The starting design is a 65-residue helical minibinder modelled against an isochorismatase family cysteine hydrolase from Paraglaciecola sp. All structures are computed, and each change is judged to help, harm or preserve binding by calculation rather than measurement.

Target sequence: MNEENSALIVIDLQNDFTLKTGKAHACASQADTIIPKIDALIKTCELKNIDVIYFKTEWKNLLVKLLTKNSVKLGSYGAELDSRLTSDNKSIFVLNNKNIFSDKHFMEYLQQHKITNLYLSGLAVEYCINTSFREAQKLKMKTNIVSDLVISYKCTDLEPLLGEFFPTDSLILSTNLVK

Starting binder sequence: SEERLAEIVADFLADYADTKDIEESLERMRDRYGDLSDEDLEILRIYVENPDDSIPELIYALKSL

Here is the predicted structure of the unmutated complex.
């Protein structure tokens, strides 16, 4: 039972990244297709008592804030999670240019909930997802990429992109995630 | 301050337009503005290397830091 405590990790699905009108939008066409699928998986996870954990980017460096015209500014619409994510109860942690394991509150949450198995989703394959997977390997944290639920920042074709960044045995389809 | 940082960015862009050498211009900024961190200088490099007006391309590069 405890060895099966799993969490779905949902990374950076904020309006400024997911919407075509966002200040810092990633691939809006992929987001439009994939976010409803992520929302469906979230609902299934909640029914099966699999934790769902969200990360939101918050810029700290003042020059970054200036040059990005304050994208994902705390309190702005751009910083809010995309409304296509319909769950009312959200565990939210902050991502600050690094990987998800840099947040001590997240690490404490994993320990407290005995979470030993992570499933990464959201944006972007090219770095926050990539850097978090790399750190998970260093920490020997069992982690898979939900290969049909990730979004490219540059609208790169996902299949070759995923093959470039991740071992095949780290990829899992969302339909195989829940037993 | 935001105004001071904007002046530094403008100074860097003008200097780079003259030198056409990113490393020379970054070193001049380091010398002119002694309080710029190595992270600040790398942000300036990324900014000039992504010259379109598109914030998404800049964000992409910054998330690689």
């Amino acid at each position: 039972m405890n060895e099966e405590n799993s969490a779905l990790i949902v990374i950076d699905l904020q309006n400024d990244f997911t919407l075509k009108t966002g200040k810092a939008h990633a691939c809006a066409s992929q987001a439009d297709t994939i976010i409803p699928k992520i929302d469906a998986l979230i609902k299934t996870c909640e029914l099966k008592n699999i934790d769902v954990i969200y990360f939101k980017t918050e810029w700290k460096n003042l020059l970054v804030k200036l040059l990005t015209k304050n994208s994902v500014k705390l309190g702005s619409y751009g910083a809010e999670l995309d409304s296509r994510l319909t769950s009312d109860n959200k565990s939210i942690f902050v991502l600050n240019n690094k990987n998800i394991f840099s947040d001590k509150h997240f690490m404490e949450y994993l320990q407290q909930h005995k979470i030993t198995n992570l499933y990464l989703s959201g944006l972007a394959v090219e770095y926050c997802i990539n850097t978090s997977f790399r750190e998970a390997q260093k920490l020997k944290m069992k982690t898979n990429i939900v290969s049909d639920l990730v979004i490219s920042y540059k609208c790169t074709d996902l299949e070759p992109l995923l093959g470039e960044f991740f071992p095949t045995d780290s990829l899992i389809l969302s339909t195989n995630l829940v037993k | 301050s935001e105004e001071r940082l904007a002046e530094i960015v403008a100074d860097f862009l003008a200097d780079y337009a003259d030198t056409k050498d990113i490393e020379e211009s970054l070193e001049r900024m380091r010398d002119r503005y002694g309080d710029l961190s190595d992270e600040d200088l790398e942000i300036l490099r990324i900014y000039v290397e992504n010259p379109d007006d598109s914030i998404p391309e800049l964000i992409y590069a910054l998330k690689s830091l």

Binder helices 1 and 3 lie against a hydrophobic target helix, with L5, V9, I43, L44 and Y47 covering target L62, L63, V64 and L67. Binder E2 touches target L66, and binder D40 hydrogen-bonds to target N61. Helix 4 lies across target loops, placing I59 against target A24 and W59, and Y60 against target Y127 and Y153. Its E57 and K63 form salt bridges with target K154 and D12, respectively. Each candidate carries mutations in the binder and is compared with the baseline, the best design up to that point.

Y60T, in helix 4, ranks far lower than the starting design. The tyrosine packs against target Y127 and Y153, whereas the threonine candidate has no reliable bound model. A short, polar side chain probably cannot cover this aromatic surface.

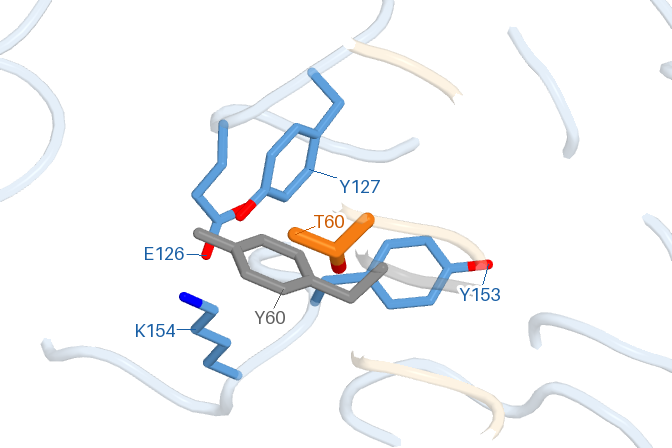
Y60T near target Y127 and Y153, with the old side chain in gray, the new one in orange and target residues in blue. In every panel, a dashed line is a polar contact in that particular model; only those that persist from model to model count as bonds in the text.

D40E with Y60M is predicted to be strongly deleterious. No convincing complex forms, so new contacts cannot be assigned. Lengthening the helix 3 aspartate may disturb its hydrogen bond to target N61, and methionine changes the packing on target Y127 and Y153, but the two effects cannot be separated here.

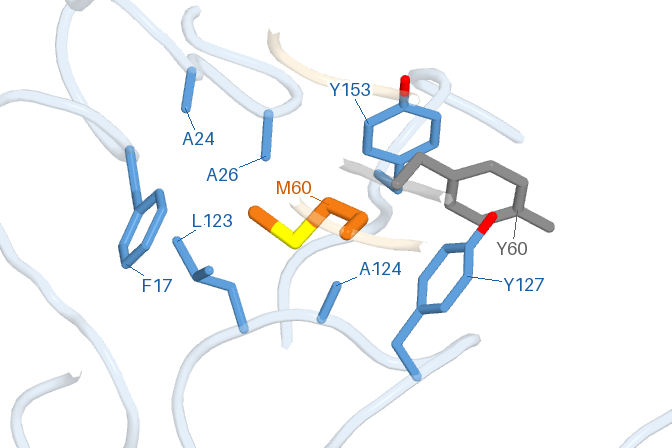
Y60M with target F17, Y127 and Y153.

The combination of D40S, L44F and I59E also underperforms badly in silico, and its placement is uncertain. It shortens the partner of target N61, enlarges the side chain on target L63 and puts a charge where isoleucine meets target A24 and W59. Burying that charge is one plausible cost.

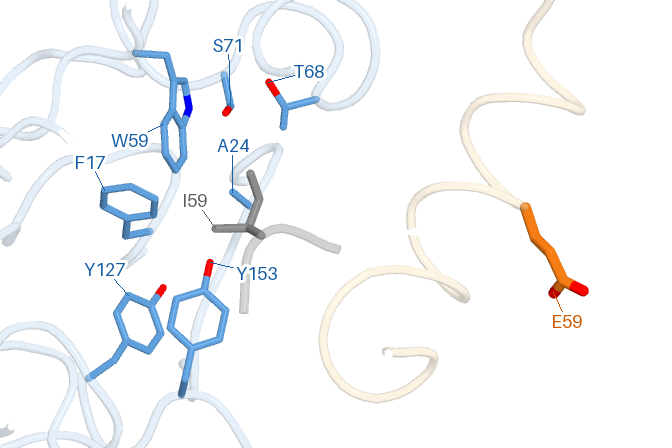
I59E laid onto the baseline pose, near target A24 and W59.

E57V together with Y60E is expected to reduce affinity. Valine loses the salt bridge to target K154 and makes no steady contact, while the new glutamate touches target Y127 but not Y153. Binder K63 also loses its hydrogen bond to target T57. Both polar pairing and aromatic packing thus diminish along helix 4.

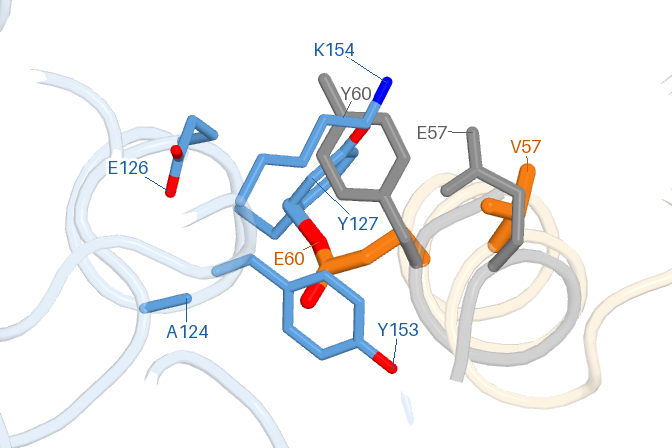
Y60E and E57V with target Y127, Y153 and K154.

I43S alone ranks far lower. The helix 3 isoleucine rests on target N61, L63 and V64, and with serine the binder has no well-defined position. This suggests that nonpolar bulk at 43 anchors the binder to the target helix.

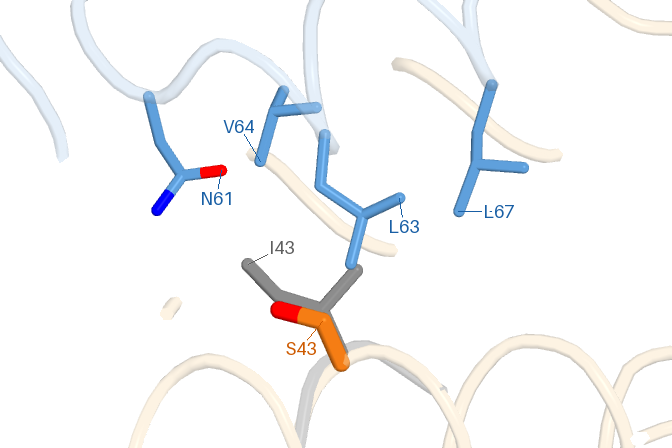
I43S laid onto the baseline pose, beside target N61, L63 and V64.

A candidate carrying E2M, I55Y and K63L underperforms in silico. Methionine keeps the contact with target L66. Tyrosine, replacing an isoleucine with no steady contact, packs on target K69 and hydrogen-bonds to the backbone of target K23 and T68. Leucine touches target W59 and Y127 but gives up the lysine's bonds to target D12 and T57, and binder I59 leaves target W59. These losses may outweigh the gains.

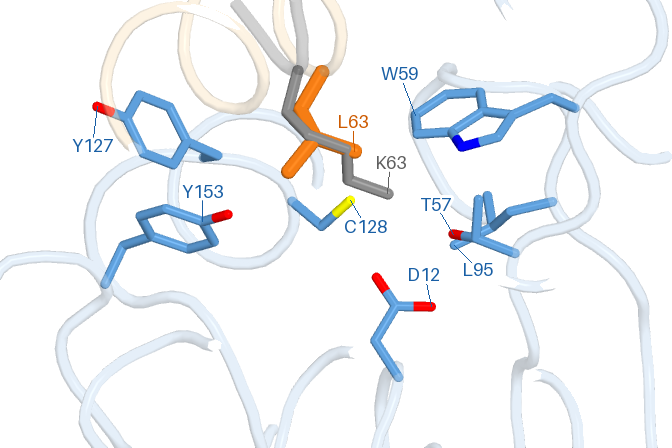
K63L among target D12, T57, W59 and Y127.

E2Q, I55V and L58K together are predicted to be beneficial, and all three enter the baseline. Glutamine still meets target L66, and valine gains packing on target L67. Lysine replaces a leucine that only grazes that residue, and it faces no steady partner. Elsewhere, binder E39 reaches target N61 and binder D53 forms a salt bridge with target K154. The binder may simply seat better, though no single mutation can be credited.

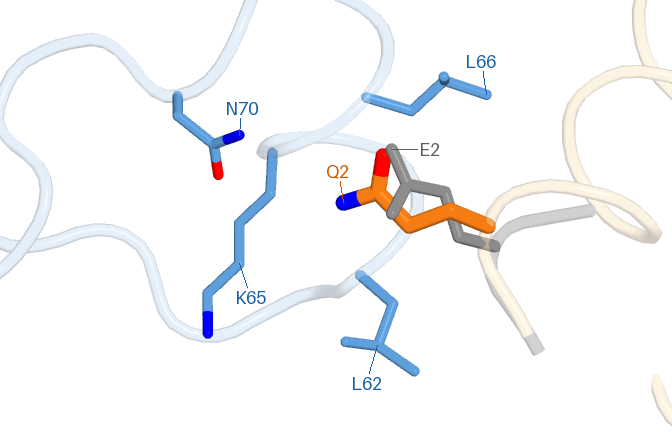
E2Q near target L62, K65, L66 and N70.

Adding Q2M, P56F and A61K is expected to reduce affinity sharply. Methionine stays on target L66, phenylalanine trades the proline's contact with target A24 for target F17, Y127 and Y153, and lysine loses the alanine's contact with target Y127. The recently gained E39 and D53 contacts disappear, as does a baseline hydrogen bond from binder Y60 to target D12. The large ring may be displacing helix 4.

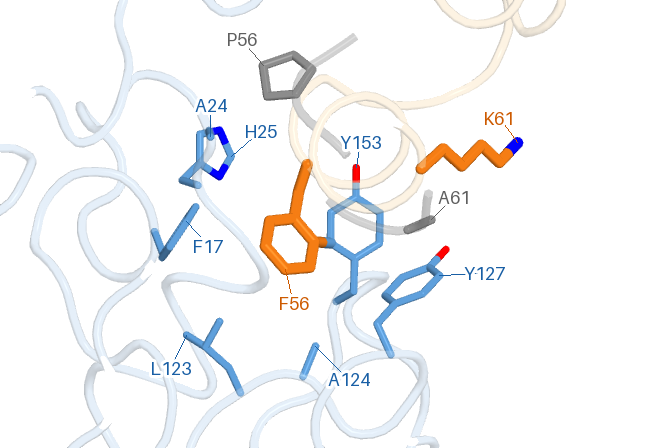
P56F and A61K with target F17, A24, Y127 and Y153.

L5Q, A6Q and L65Q are together predicted to be neutral and are not retained. In helix 1, Q5 keeps target L62 and adds L63, and Q6 makes firmer contact with target L66. Terminal Q65, like the leucine, only brushes target K98. Gains by binder V9, D40 and S64 appear to offset losses by E39 and I43, suggesting that these edge positions tolerate glutamine.

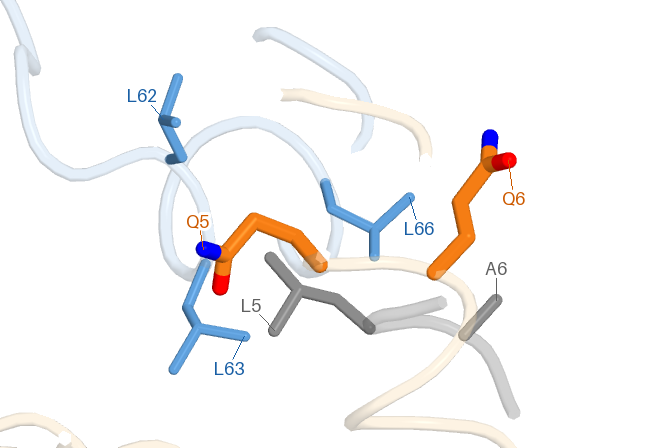
L5Q and A6Q beside target L62, L63 and L66.

With L5Y, D40L and K63L, the design ranks far lower and cannot be placed with confidence. The mutations enlarge the side chain on target L62 and remove the polar groups that bond to target N61, D12 and T57. Leaving those partners unsatisfied could contribute to the decline.

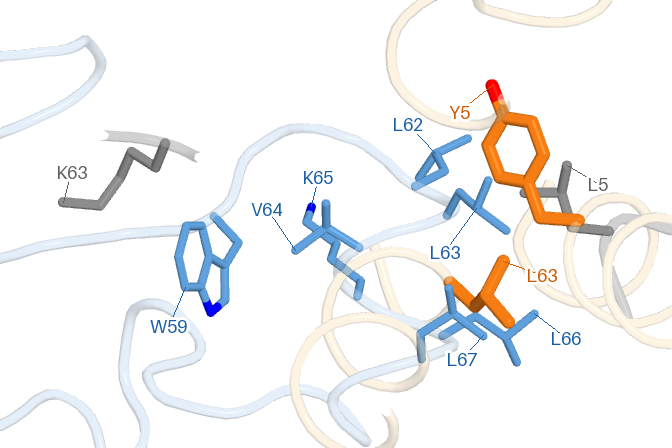
K63L and L5Y laid onto the baseline pose, with target W59, L62, L63 and L66.

P56M paired with E57V is predicted to be deleterious. Methionine keeps target A24 and adds T68 and Y153. Valine still packs on target Y153 and K154 but cannot make the glutamate's salt bridge to K154 or its baseline hydrogen bond to target Y127. Binder V55 also comes off target L67. The extra nonpolar contact apparently fails to compensate.

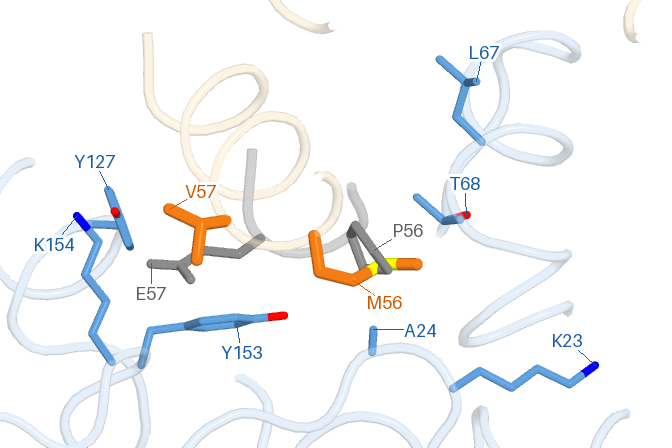
P56M and E57V near target A24, T68, Y127, Y153 and K154.

I59R, Y60K and L65F produce a candidate that underperforms by a wide margin in silico, with no dependable complex. In the baseline, I59 packs on target W59, V64 and T68, and Y60 sits among target F17, Y127, C128 and Y153. Two positive charges probably suit these largely nonpolar surroundings poorly. The part played by the peripheral phenylalanine is unknown.

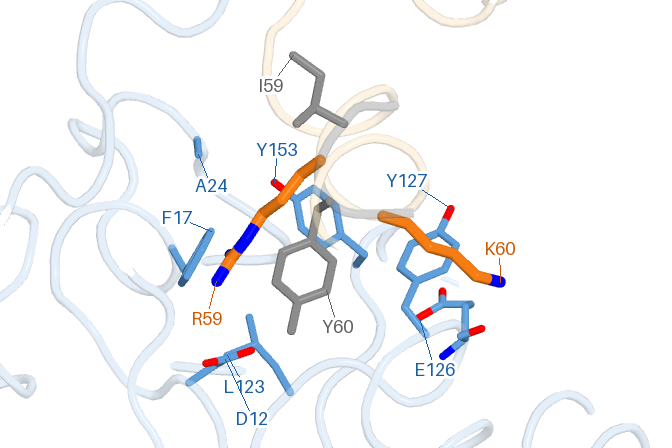
Y60K and I59R laid onto the baseline pose, among target D12, F17, A24, Y127 and Y153.

Combining A6Y, E39Q and K63S is expected to reduce affinity greatly. Tyrosine packs on target L66, and glutamine keeps a hydrogen bond to target N61. Serine, however, only skims target K98, losing the lysine's contacts with target D12, T57 and W59. Binder S64 gains target N97, but I43, D53 and V55 each lose a contact, which points to a wider loosening.

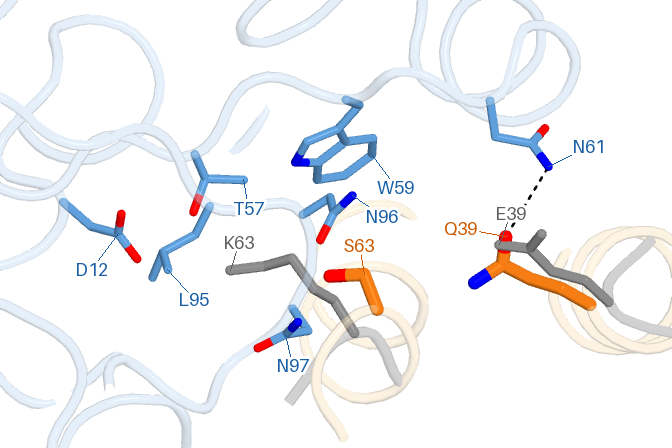
K63S and E39Q with target D12, T57, W59 and N61.

Q2M by itself ranks lower. Both side chains pack on target L66, and the only contact lost is between binder E39 and target N61, so the contacts offer little explanation. Greater hydrophobicity evidently brings no predicted benefit at this end of helix 1.

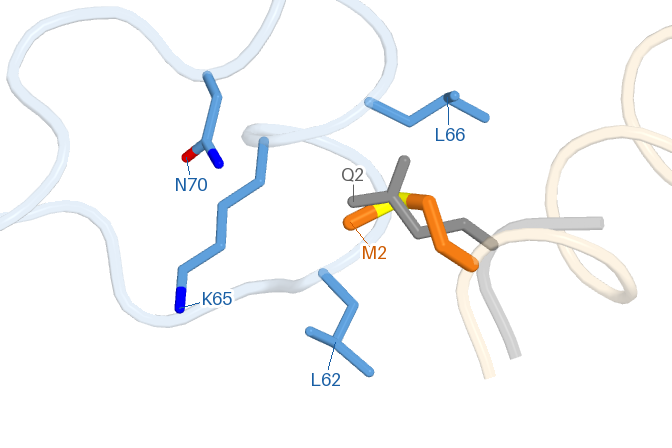
Q2M near target L62, K65, L66 and N70.

The set Q2E, E57T and S64F is predicted to be highly deleterious. Glutamate remains on target L66. Threonine keeps packing on target Y153 and K154 but loses both polar bonds of E57. Phenylalanine touches target K98, Y127 and C128 at the cost of the serine's hydrogen bond to the C128 backbone, and binder Y60 loses its contact with target C128. Again, trading polar bonds for packing seems unfavorable.

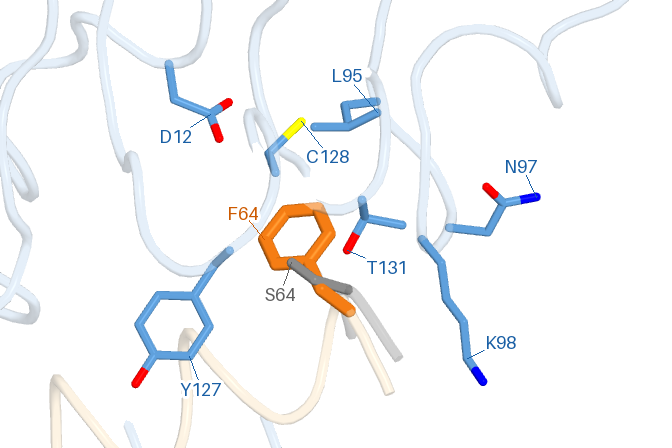
S64F among target K98, Y127, C128 and T131.

Y60M with A61Y outperforms the baseline in silico, and both mutations are carried forward. Methionine gives up the tyrosine's hydrogen bonds to target D12 and the L123 backbone, but packs on target F17, W59, Y127 and Y153. The new Y61 lies on target Y127, as alanine does. Binder P56 gains target T68 while I59 loses it, and binder K63 shifts from target D12 and W59 to N97. Since Y60M also appears in the poorly ranked D40E candidate, either D40E is the liability there or methionine needs this later context.

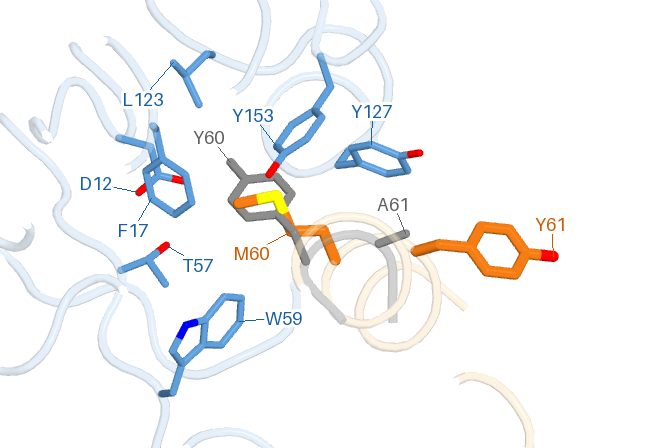
Y60M and A61Y with target D12, F17, W59, Y127 and Y153.

Q2I plus L44H ranks far below this baseline, and the binding mode is unresolved. The baseline glutamine only lightly touches target K65, L66 and N70, whereas L44 packs on target L63. A polar ring at that hydrophobic contact is the likelier cause, although neither mutation is isolated.

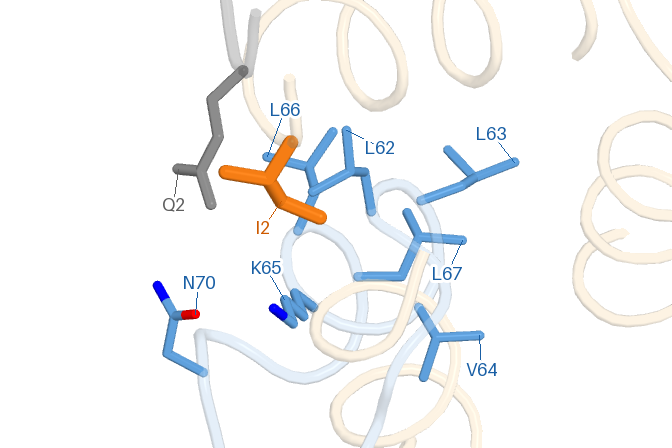
Q2I laid onto the baseline pose, near target K65, L66 and N70.

M60L is expected to enhance affinity and is retained. Leucine keeps the packing on target W59, Y127 and Y153 and loses that on F17, so added contact does not explain the gain. A compact, less flexible hydrophobic side chain may fit between the aromatic rings more easily.

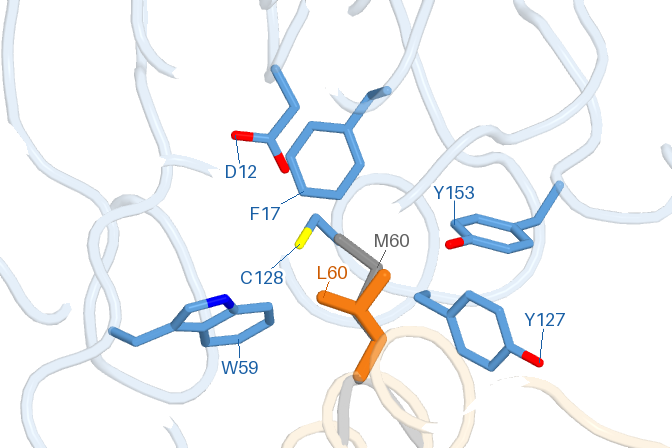
M60L among target F17, W59, Y127 and Y153.

This candidate is the best overall. It differs from the start by E2Q, I55V, L58K, Y60L and A61Y, ranks far higher and has a confidently predicted interface.

Final binder sequence: SQERLAEIVADFLADYADTKDIEESLERMRDRYGDLSDEDLEILRIYVENPDDSVPEKILYLKSL

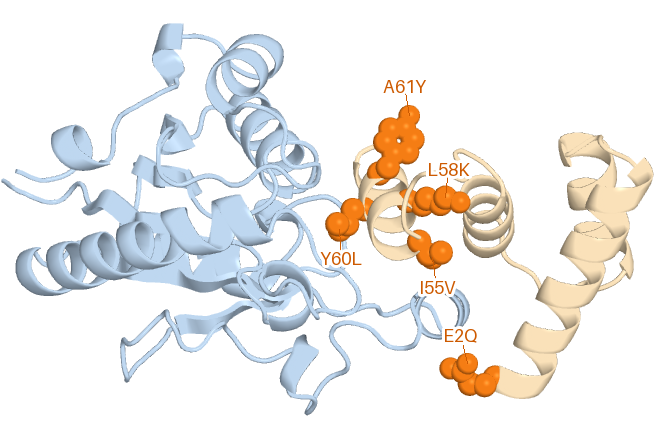
The final complex, with the target in pale blue, the binder in pale orange and the side chains that differ from the start as orange spheres.

The predictions favor a binder that covers two hydrophobic areas of this target. On the helix bearing target L63, V64 and L67, binder I43 has the clearest support, with L44, V9, Y47 and V55 completing the cover. At target W59, Y127 and Y153, position 60 favors a sizable nonpolar side chain. Leucine outranks methionine there and needs none of tyrosine's hydrogen bonds, with I59 and Y61 packing alongside.

Around these areas, the predictions favor keeping D40 against target N61, the acidic D53 and E57 against target K154, and K63 in helix 4, although its salt bridge to target D12 appears dispensable. Every candidate replacing D40, E57 or K63 ranks lower, but each also carries other mutations. Glutamine is preferred to methionine at position 2 and seems tolerated at 5, 6 and 65. Serine at 43 and threonine at 60 are best avoided. Evidence from combined mutations also argues against charges at 59 or 60, rings at 44, and bulky residues at 56 or 64, even where they add contacts.